# Mutations in a minibinder against a RelE/ParE family toxin

The target is a bacterial RelE/ParE family toxin from a type II toxin-antitoxin system: MSLRIEWTPAAERDIRSLDRVTRERIRQAVSRFAASGYGDVTRLQGYAREWRLRVGQWRVRFTLLADAQTLVVLRILPRGQAYRT

The starting binder has 93 residues: SELEEIKQDLLAFSIKLNRYGVNMNNYIIEVEEDKKGKFKVKVVDKKDKSKVYFEVPYSKKNGSKRKIGLLLFKLNKLSIKKGKKIVKKILKQ

Predicted starting complex, target first:
Amino acid sequence: MSLRIEWTPAAERDIRSLDRVTRERIRQAVSRFAASGYGDVTRLQGYAREWRLRVGQWRVRFTLLADAQTLVVLRILPRGQAYRT
Amino acid sequence: SELEEIKQDLLAFSIKLNRYGVNMNNYIIEVEEDKKGKFKVKVVDKKDKSKVYFEVPYSKKNGSKRKIGLLLFKLNKLSIKKGKKIVKKILKQ
Repeated sequence: MSLRIEWTPAAERDIRSLDRVTRERIRQAVSRFAASGYGDVTRLQGYAREWRLRVGQWRVRFTLLADAQTLVVLRILPRGQAYRT
Repeated sequence: SELEEIKQDLLAFSIKLNRYGVNMNNYIIEVEEDKKGKFKVKVVDKKDKSKVYFEVPYSKKNGSKRKIGLLLFKLNKLSIKKGKKIVKKILKQ
């Protein structure tokens, strides 16, 4: 089973701010998790609907829309900044 | 809602199982809540929803995900002994 991937405007802004190599690394990691379940994914404490995928020093925050079989990328933040507004 | 949380949690769990050979392309995981507020998980055929492969009561407290994971390994004709180790590892994450 392969999930559809959607990106919020915030996630699009986050990934655009990264260099090309880092952008590709993160895109591939998200795609690989959505397709095969590979990746360092944990549920965020205190958040009923959010997970985190670790990609090197970066954290991809995402939620799942189970009925739509969709992974929604919310933010891409460096280690230690995942909870900043 | 608790129903939506269970659906999301089971989706995340099934995706993690995919890396170990559990292929969910042919199945749908359905979650139902009865009038008493008890949950039930059914795994049905994607092309013929009248075909139910298994149905188990669901609760976060009774190891329901472990039972579901092992049944999914069995459905995919994968080693149950290896499945026990893998499911235990995934549930610690």

The site spans helix, strand and loop residues of the target. It includes hydrophobic Leu3, Phe33, Val41, Trp51, Phe62 and Leu64, positively charged Arg43 and Arg49, and a loop from Leu65 to Gln69. All structures here, and all gains, losses and ties, are computed rather than measured. Each design is made from and compared with the template, the best design so far, which is initially the starting binder.

Design 1. Mutating binder lysine 82 to glutamate ranks lower. This reverses a charge in the third helix, but neither the template nor the mutant can be placed reliably on the target, so contacts offer no explanation.

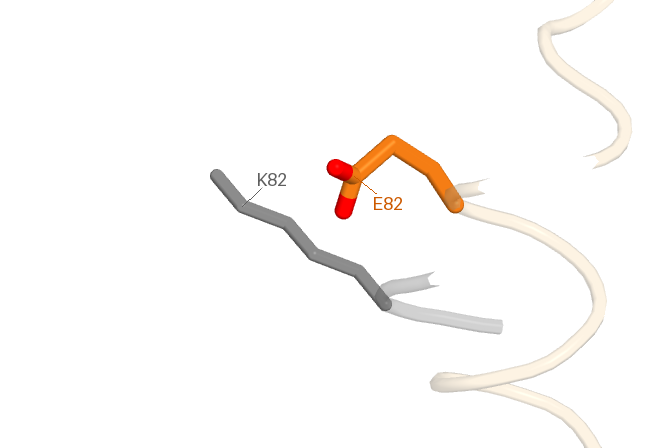
Lysine 82 to glutamate, with the old side chain gray and the new one orange; target residues, otherwise blue, are too distant to draw. These views use one predicted model apiece and draw its polar contacts as dashes; the text counts only contacts that most of the models share.

Design 2. Binder lysine 16 to isoleucine, asparagine 18 to glutamate and asparagine 25 to lysine together score below the template. The first two sit in the first helix and the third in a loop. The binding mode stays uncertain, and their effects cannot be separated.

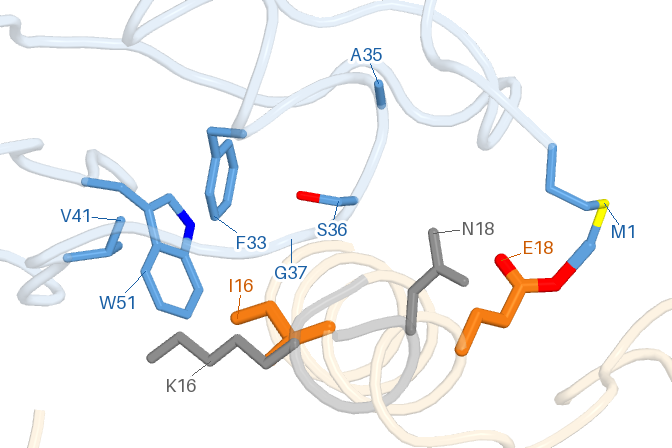
Lysine 16 to isoleucine and asparagine 18 to glutamate, with target Phe33, Ser36, Gly37 and Val41.

Design 3. With binder glutamate 4 to aspartate, glutamine 8 to methionine and arginine 19 to tyrosine, computed binding goes down. The first helix has an acid shortened and an amide replaced, and the following loop loses a charge. No dependable complex emerges to show which matters.

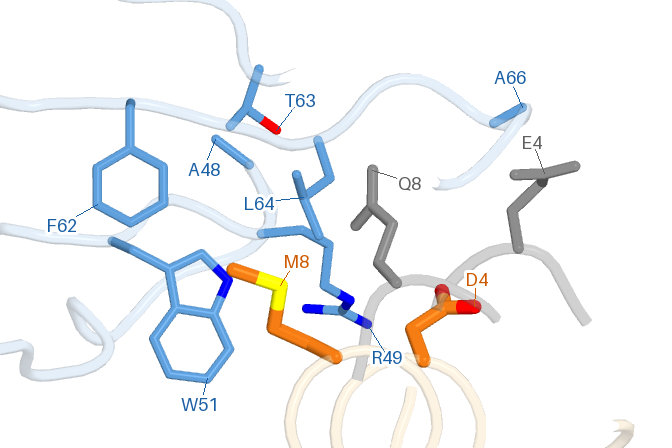
Glutamine 8 to methionine and glutamate 4 to aspartate, with target Arg49, Trp51 and Leu64.

Design 4. Binder phenylalanine 13 to leucine is predicted to be harmful. This first-helix side chain shrinks but stays hydrophobic. With docking still unresolved, the cause is unclear.

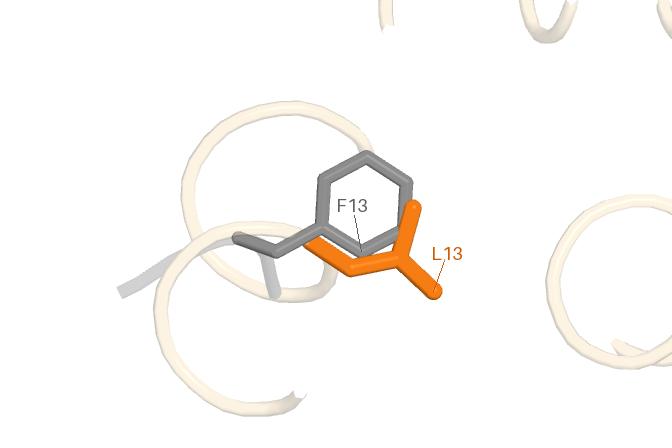
Phenylalanine 13 to leucine, with no target residue near enough to draw.

Design 5. Binder arginine 19 to lysine ranks lower. The loop keeps its positive charge but loses the guanidinium group, and neither version has a trustworthy interface to interpret.

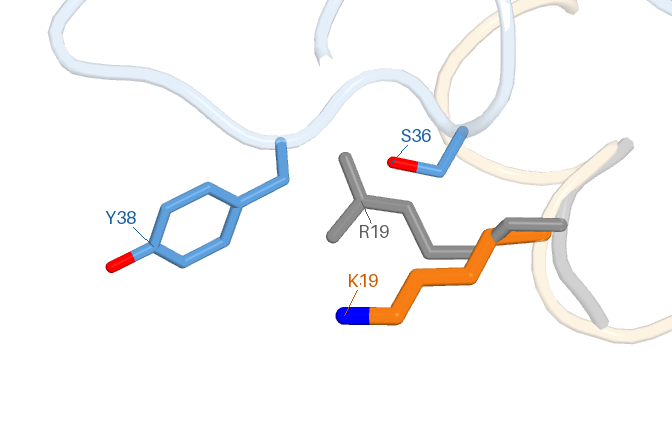
Arginine 19 to lysine, with the old binder overlaid on the new pose beside target Ser36 and Tyr38.

Design 6. Combining binder aspartate 9 to alanine, leucine 11 to arginine and isoleucine 15 to valine scores below the template. The first helix becomes more positive and gives up large aliphatic side chains, without finding a definite place on the target. The starting binder remains the template.

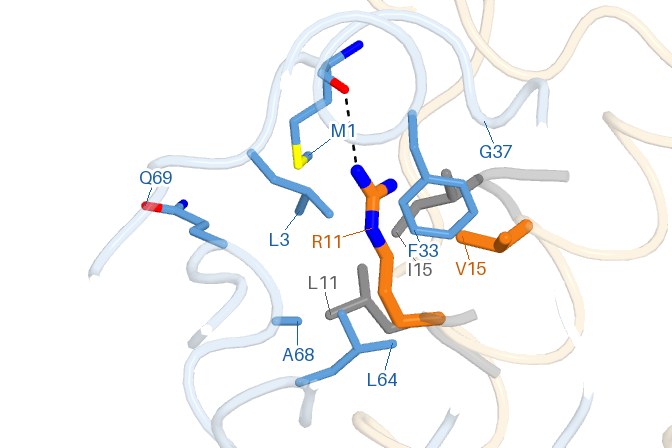
Leucine 11 to arginine and isoleucine 15 to valine, with target Leu3, Phe33, Leu64 and Ala68.

Design 7. Binder lysine 7 to glutamate, alanine 12 to methionine and serine 14 to asparagine together rank far higher. The first helix, which carries all three, now docks convincingly. Its Met12 nestles among target Phe33, Val41, Trp51, Phe62 and Leu64, while its Glu7 and Asn14 make no lasting target contact. The long, flexible methionine probably fills a hydrophobic hollow that alanine cannot, although it is not tested alone. This design becomes the template, with all three mutations.

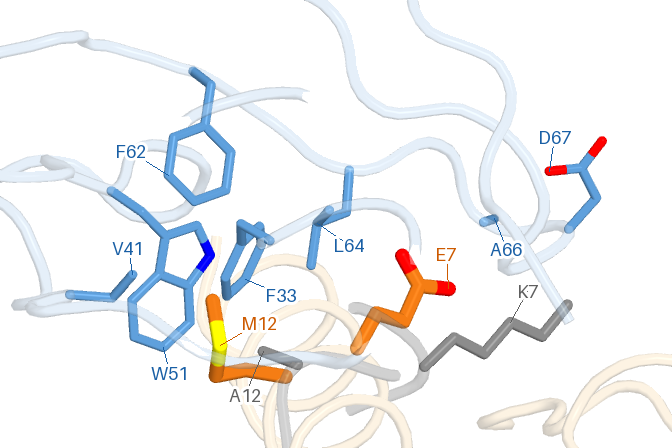
Alanine 12 to methionine and lysine 7 to glutamate, with target Phe33, Val41, Trp51, Phe62 and Leu64.

Design 8. With binder glutamate 4 to aspartate, glutamine 8 to glutamate and leucine 11 to arginine, computed binding goes down sharply. In the first helix, Asp4 forms a salt bridge with target Arg49, where glutamate only packed. Binder Glu8 still hydrogen-bonds to target Trp51 but loses the bond to the target's Leu64 backbone, plausibly because a carboxylate lacks glutamine's donor. Binder Arg11 retains target Ala66 but gives up Leu64 and Ala68, and binder Met12 also leaves Leu64. New hydrogen bonds from binder Lys16 and Arg19 to the target backbone apparently cannot compensate.

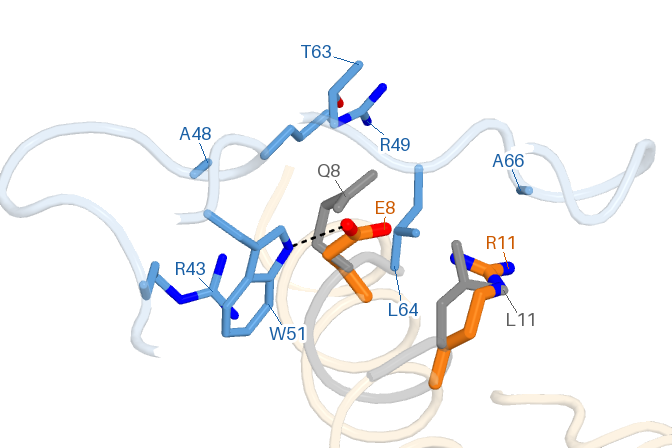
Glutamine 8 to glutamate and leucine 11 to arginine, with target Arg49, Trp51, Leu64 and Ala66.

Design 9. Binder isoleucine 29 to phenylalanine is predicted to stabilize the complex. In the first strand, isoleucine only grazes target Ala66, and phenylalanine has no persistent target contact. Binder Lys46, however, gains a hydrogen bond to the backbone of target Asp67. The benefit may be indirect, with the larger ring adjusting the binder's own packing. Phe29 is carried into the template.

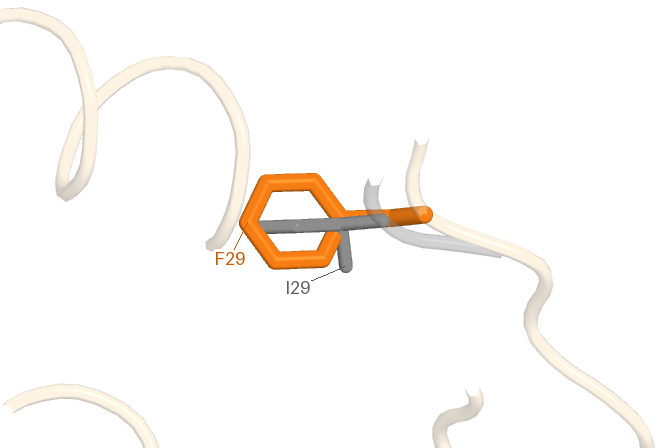
Isoleucine 29 to phenylalanine, with no target residue within drawing range.

Design 10. Binder glutamine 8 to arginine, aspartate 9 to serine and methionine 24 to histidine score far below the template. The binder no longer docks reliably. In the template, its Gln8 hydrogen-bonds to target Trp51 and the Leu64 backbone, its Asp9 pairs with target Arg43, and its loop residue Met24 rests on target Ala68. Removing an acid and adding a positive charge near the target's arginines is probably unfavorable, but no single mutation can be blamed.

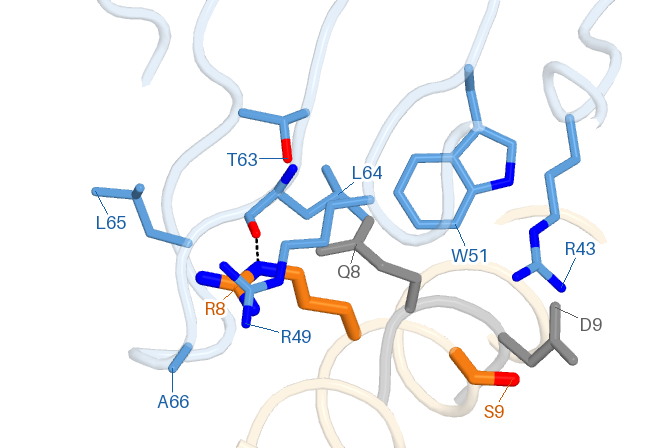
Glutamine 8 to arginine and aspartate 9 to serine, with target Arg43, Arg49, Trp51 and Leu64.

Design 11. Binder phenylalanine 29 to valine ranks lower. Neither residue holds a target contact, yet binder Lys46 loses its bond to target Asp67, and binder Ile15 comes away from target Phe33. Both valine and isoleucine trail phenylalanine, suggesting that the ring supports the interface from within the binder.

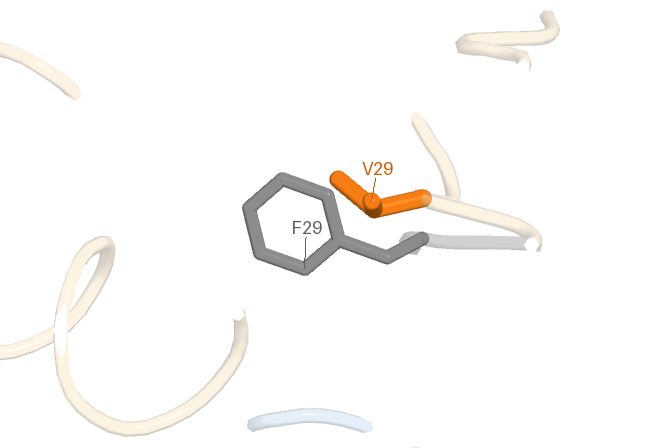
Phenylalanine 29 to valine, with no target residue close enough to show.

Design 12. Binder glutamate 4 to aspartate, on its own, is predicted to be very harmful. Glutamate lies against target Arg49, whereas with aspartate the whole placement becomes uncertain. The charge is unchanged, so aspartate's weaker preference for helices may contribute. Contacts do not explain so large a drop, especially as Asp4 reaches that arginine in design 8.

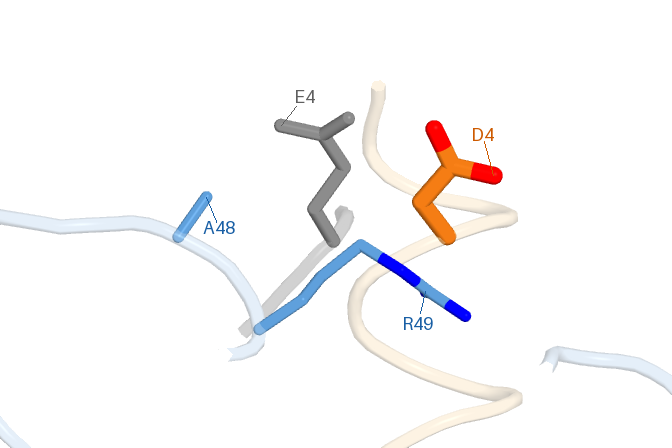
Glutamate 4 to aspartate, with target Ala48 and Arg49.

Design 13. Binder isoleucine 15 to asparagine, lysine 16 to tyrosine and methionine 24 to tyrosine are predicted to destabilize the complex. Isoleucine touches target Leu3, Phe33 and Leu64, but asparagine keeps only Leu3, and binder Met12 loses target Val41. Among the gains, binder Tyr16 settles against target Gly37, and binder Tyr24 reaches target Gln69 as well as Ala68. Placing a polar amide on the hydrophobic patch may outweigh these additions.

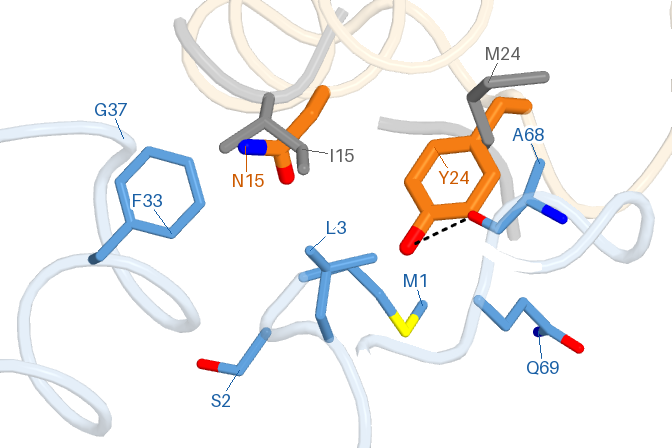
Isoleucine 15 to asparagine and methionine 24 to tyrosine, with target Leu3, Phe33, Ala68 and Gln69.

Design 14. Together, binder glutamate 5 to tyrosine, leucine 11 to phenylalanine and asparagine 25 to serine rank far lower. No well-defined complex remains. The template's Glu5 touches target Ala48 and hydrogen-bonds through its own backbone to target Arg43, its Leu11 fits against target Leu64 and Ala68, and its Asn25 brushes target Gln69. The new rings may crowd the helix's binding face, though the cause is not isolated.

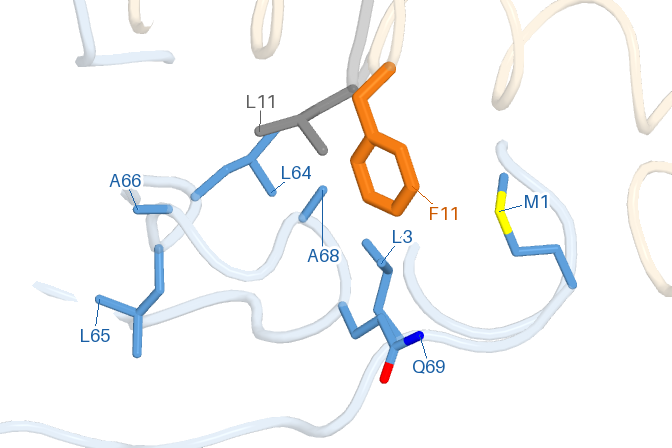
Leucine 11 to phenylalanine, with target Leu3, Leu64, Ala66 and Ala68.

Design 15. Binder glutamate 4 to alanine is predicted to be harmless, scoring about level with the template. Alanine still touches target Arg49, so neither charge nor length seems necessary here. Alanine and glutamate both suit helices, consistent with a conformational cost for aspartate. The template keeps Glu4.

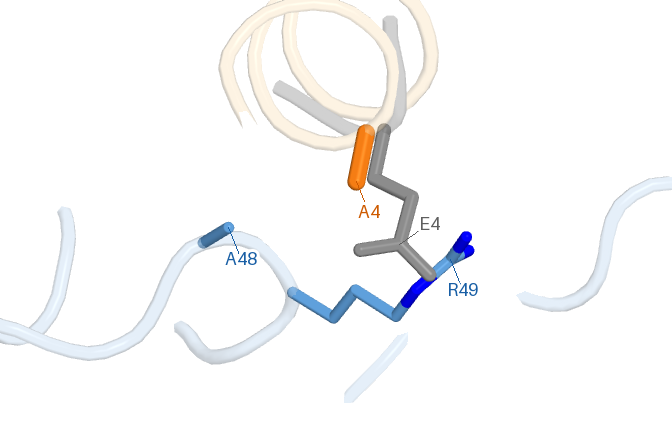
Glutamate 4 to alanine, with target Ala48 and Arg49.

Design 16. On mutating binder glutamine 8 to threonine, computed binding goes down. Threonine still contacts target Arg49 and Leu64 but loses the hydrogen bonds to Trp51 and the Leu64 backbone, presumably for lack of reach. The binder shifts: its Leu11 and Lys16 gain contacts, while its Glu4 leaves target Arg49 and its Glu5 loses the bond to target Arg43.

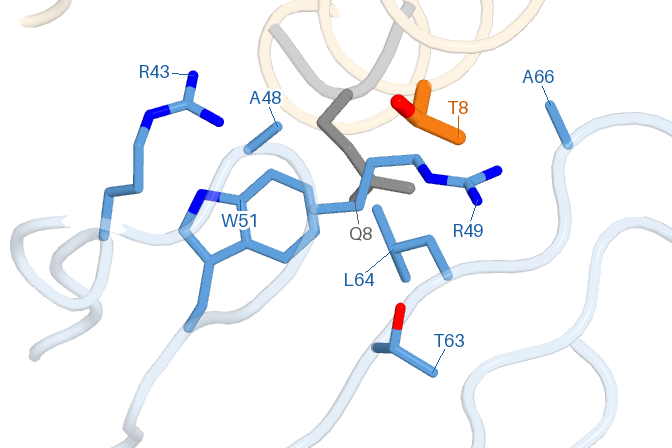
Glutamine 8 to threonine, with target Arg43, Arg49, Trp51 and Leu64.

Design 17. Binder isoleucine 15 to threonine scores below the template. Threonine keeps target Phe33 but loses Leu3 and Leu64, and a new hydrogen bond from binder Gln8 to target Thr63 does not make up the difference. As with asparagine, a more polar side chain appears to cover this hydrophobic surface poorly.

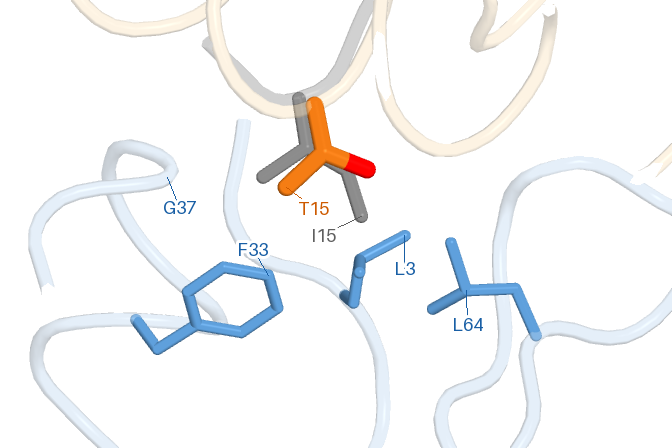
Isoleucine 15 to threonine, with target Leu3, Phe33, Gly37 and Leu64.

Design 9 is the best overall, ranking far higher than the start with a confidently predicted interface. It carries lysine 7 to glutamate, alanine 12 to methionine, serine 14 to asparagine and isoleucine 29 to phenylalanine.

Its sequence is: SELEEIEQDLLMFNIKLNRYGVNMNNYIFEVEEDKKGKFKVKVVDKKDKSKVYFEVPYSKKNGSKRKIGLLLFKLNKLSIKKGKKIVKKILKQ

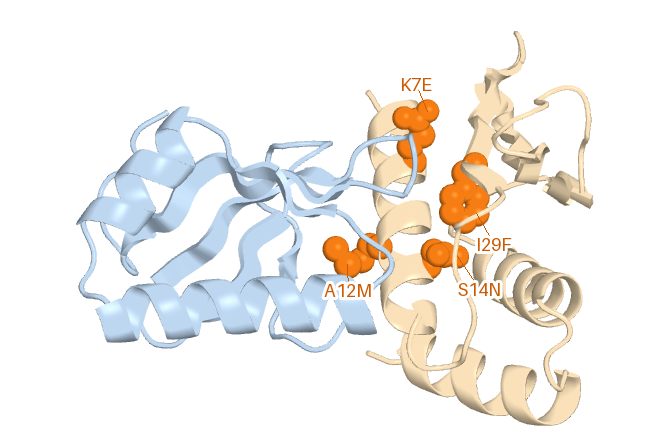
The final complex, with the target pale blue, the binder pale orange and side chains that differ from the start as orange spheres.

The predictions favor a binder whose first helix lays hydrophobic side chains over the target surface around Phe33, Trp51 and Leu64, with methionine at position 12 flanked by leucine at 11 and isoleucine at 15. Beside them, they favor glutamine at 8, whose amide reaches target Trp51 and the Leu64 backbone. Binder Asp9 pairs with target Arg43, and binder Met24, Ile28 and Lys46 engage the target's loop at Asp67 and Ala68, though none is tested alone. Phenylalanine is preferred at binder position 29, apparently as indirect support, and position 4 accepts glutamate or alanine.

In the binder, the predictions argue against aspartate at 4, a short polar residue at 8 or 15, and smaller branched residues at 29. Charge at 8 and arginine or phenylalanine at 11 also look unfavorable, although that evidence comes only from combined mutations.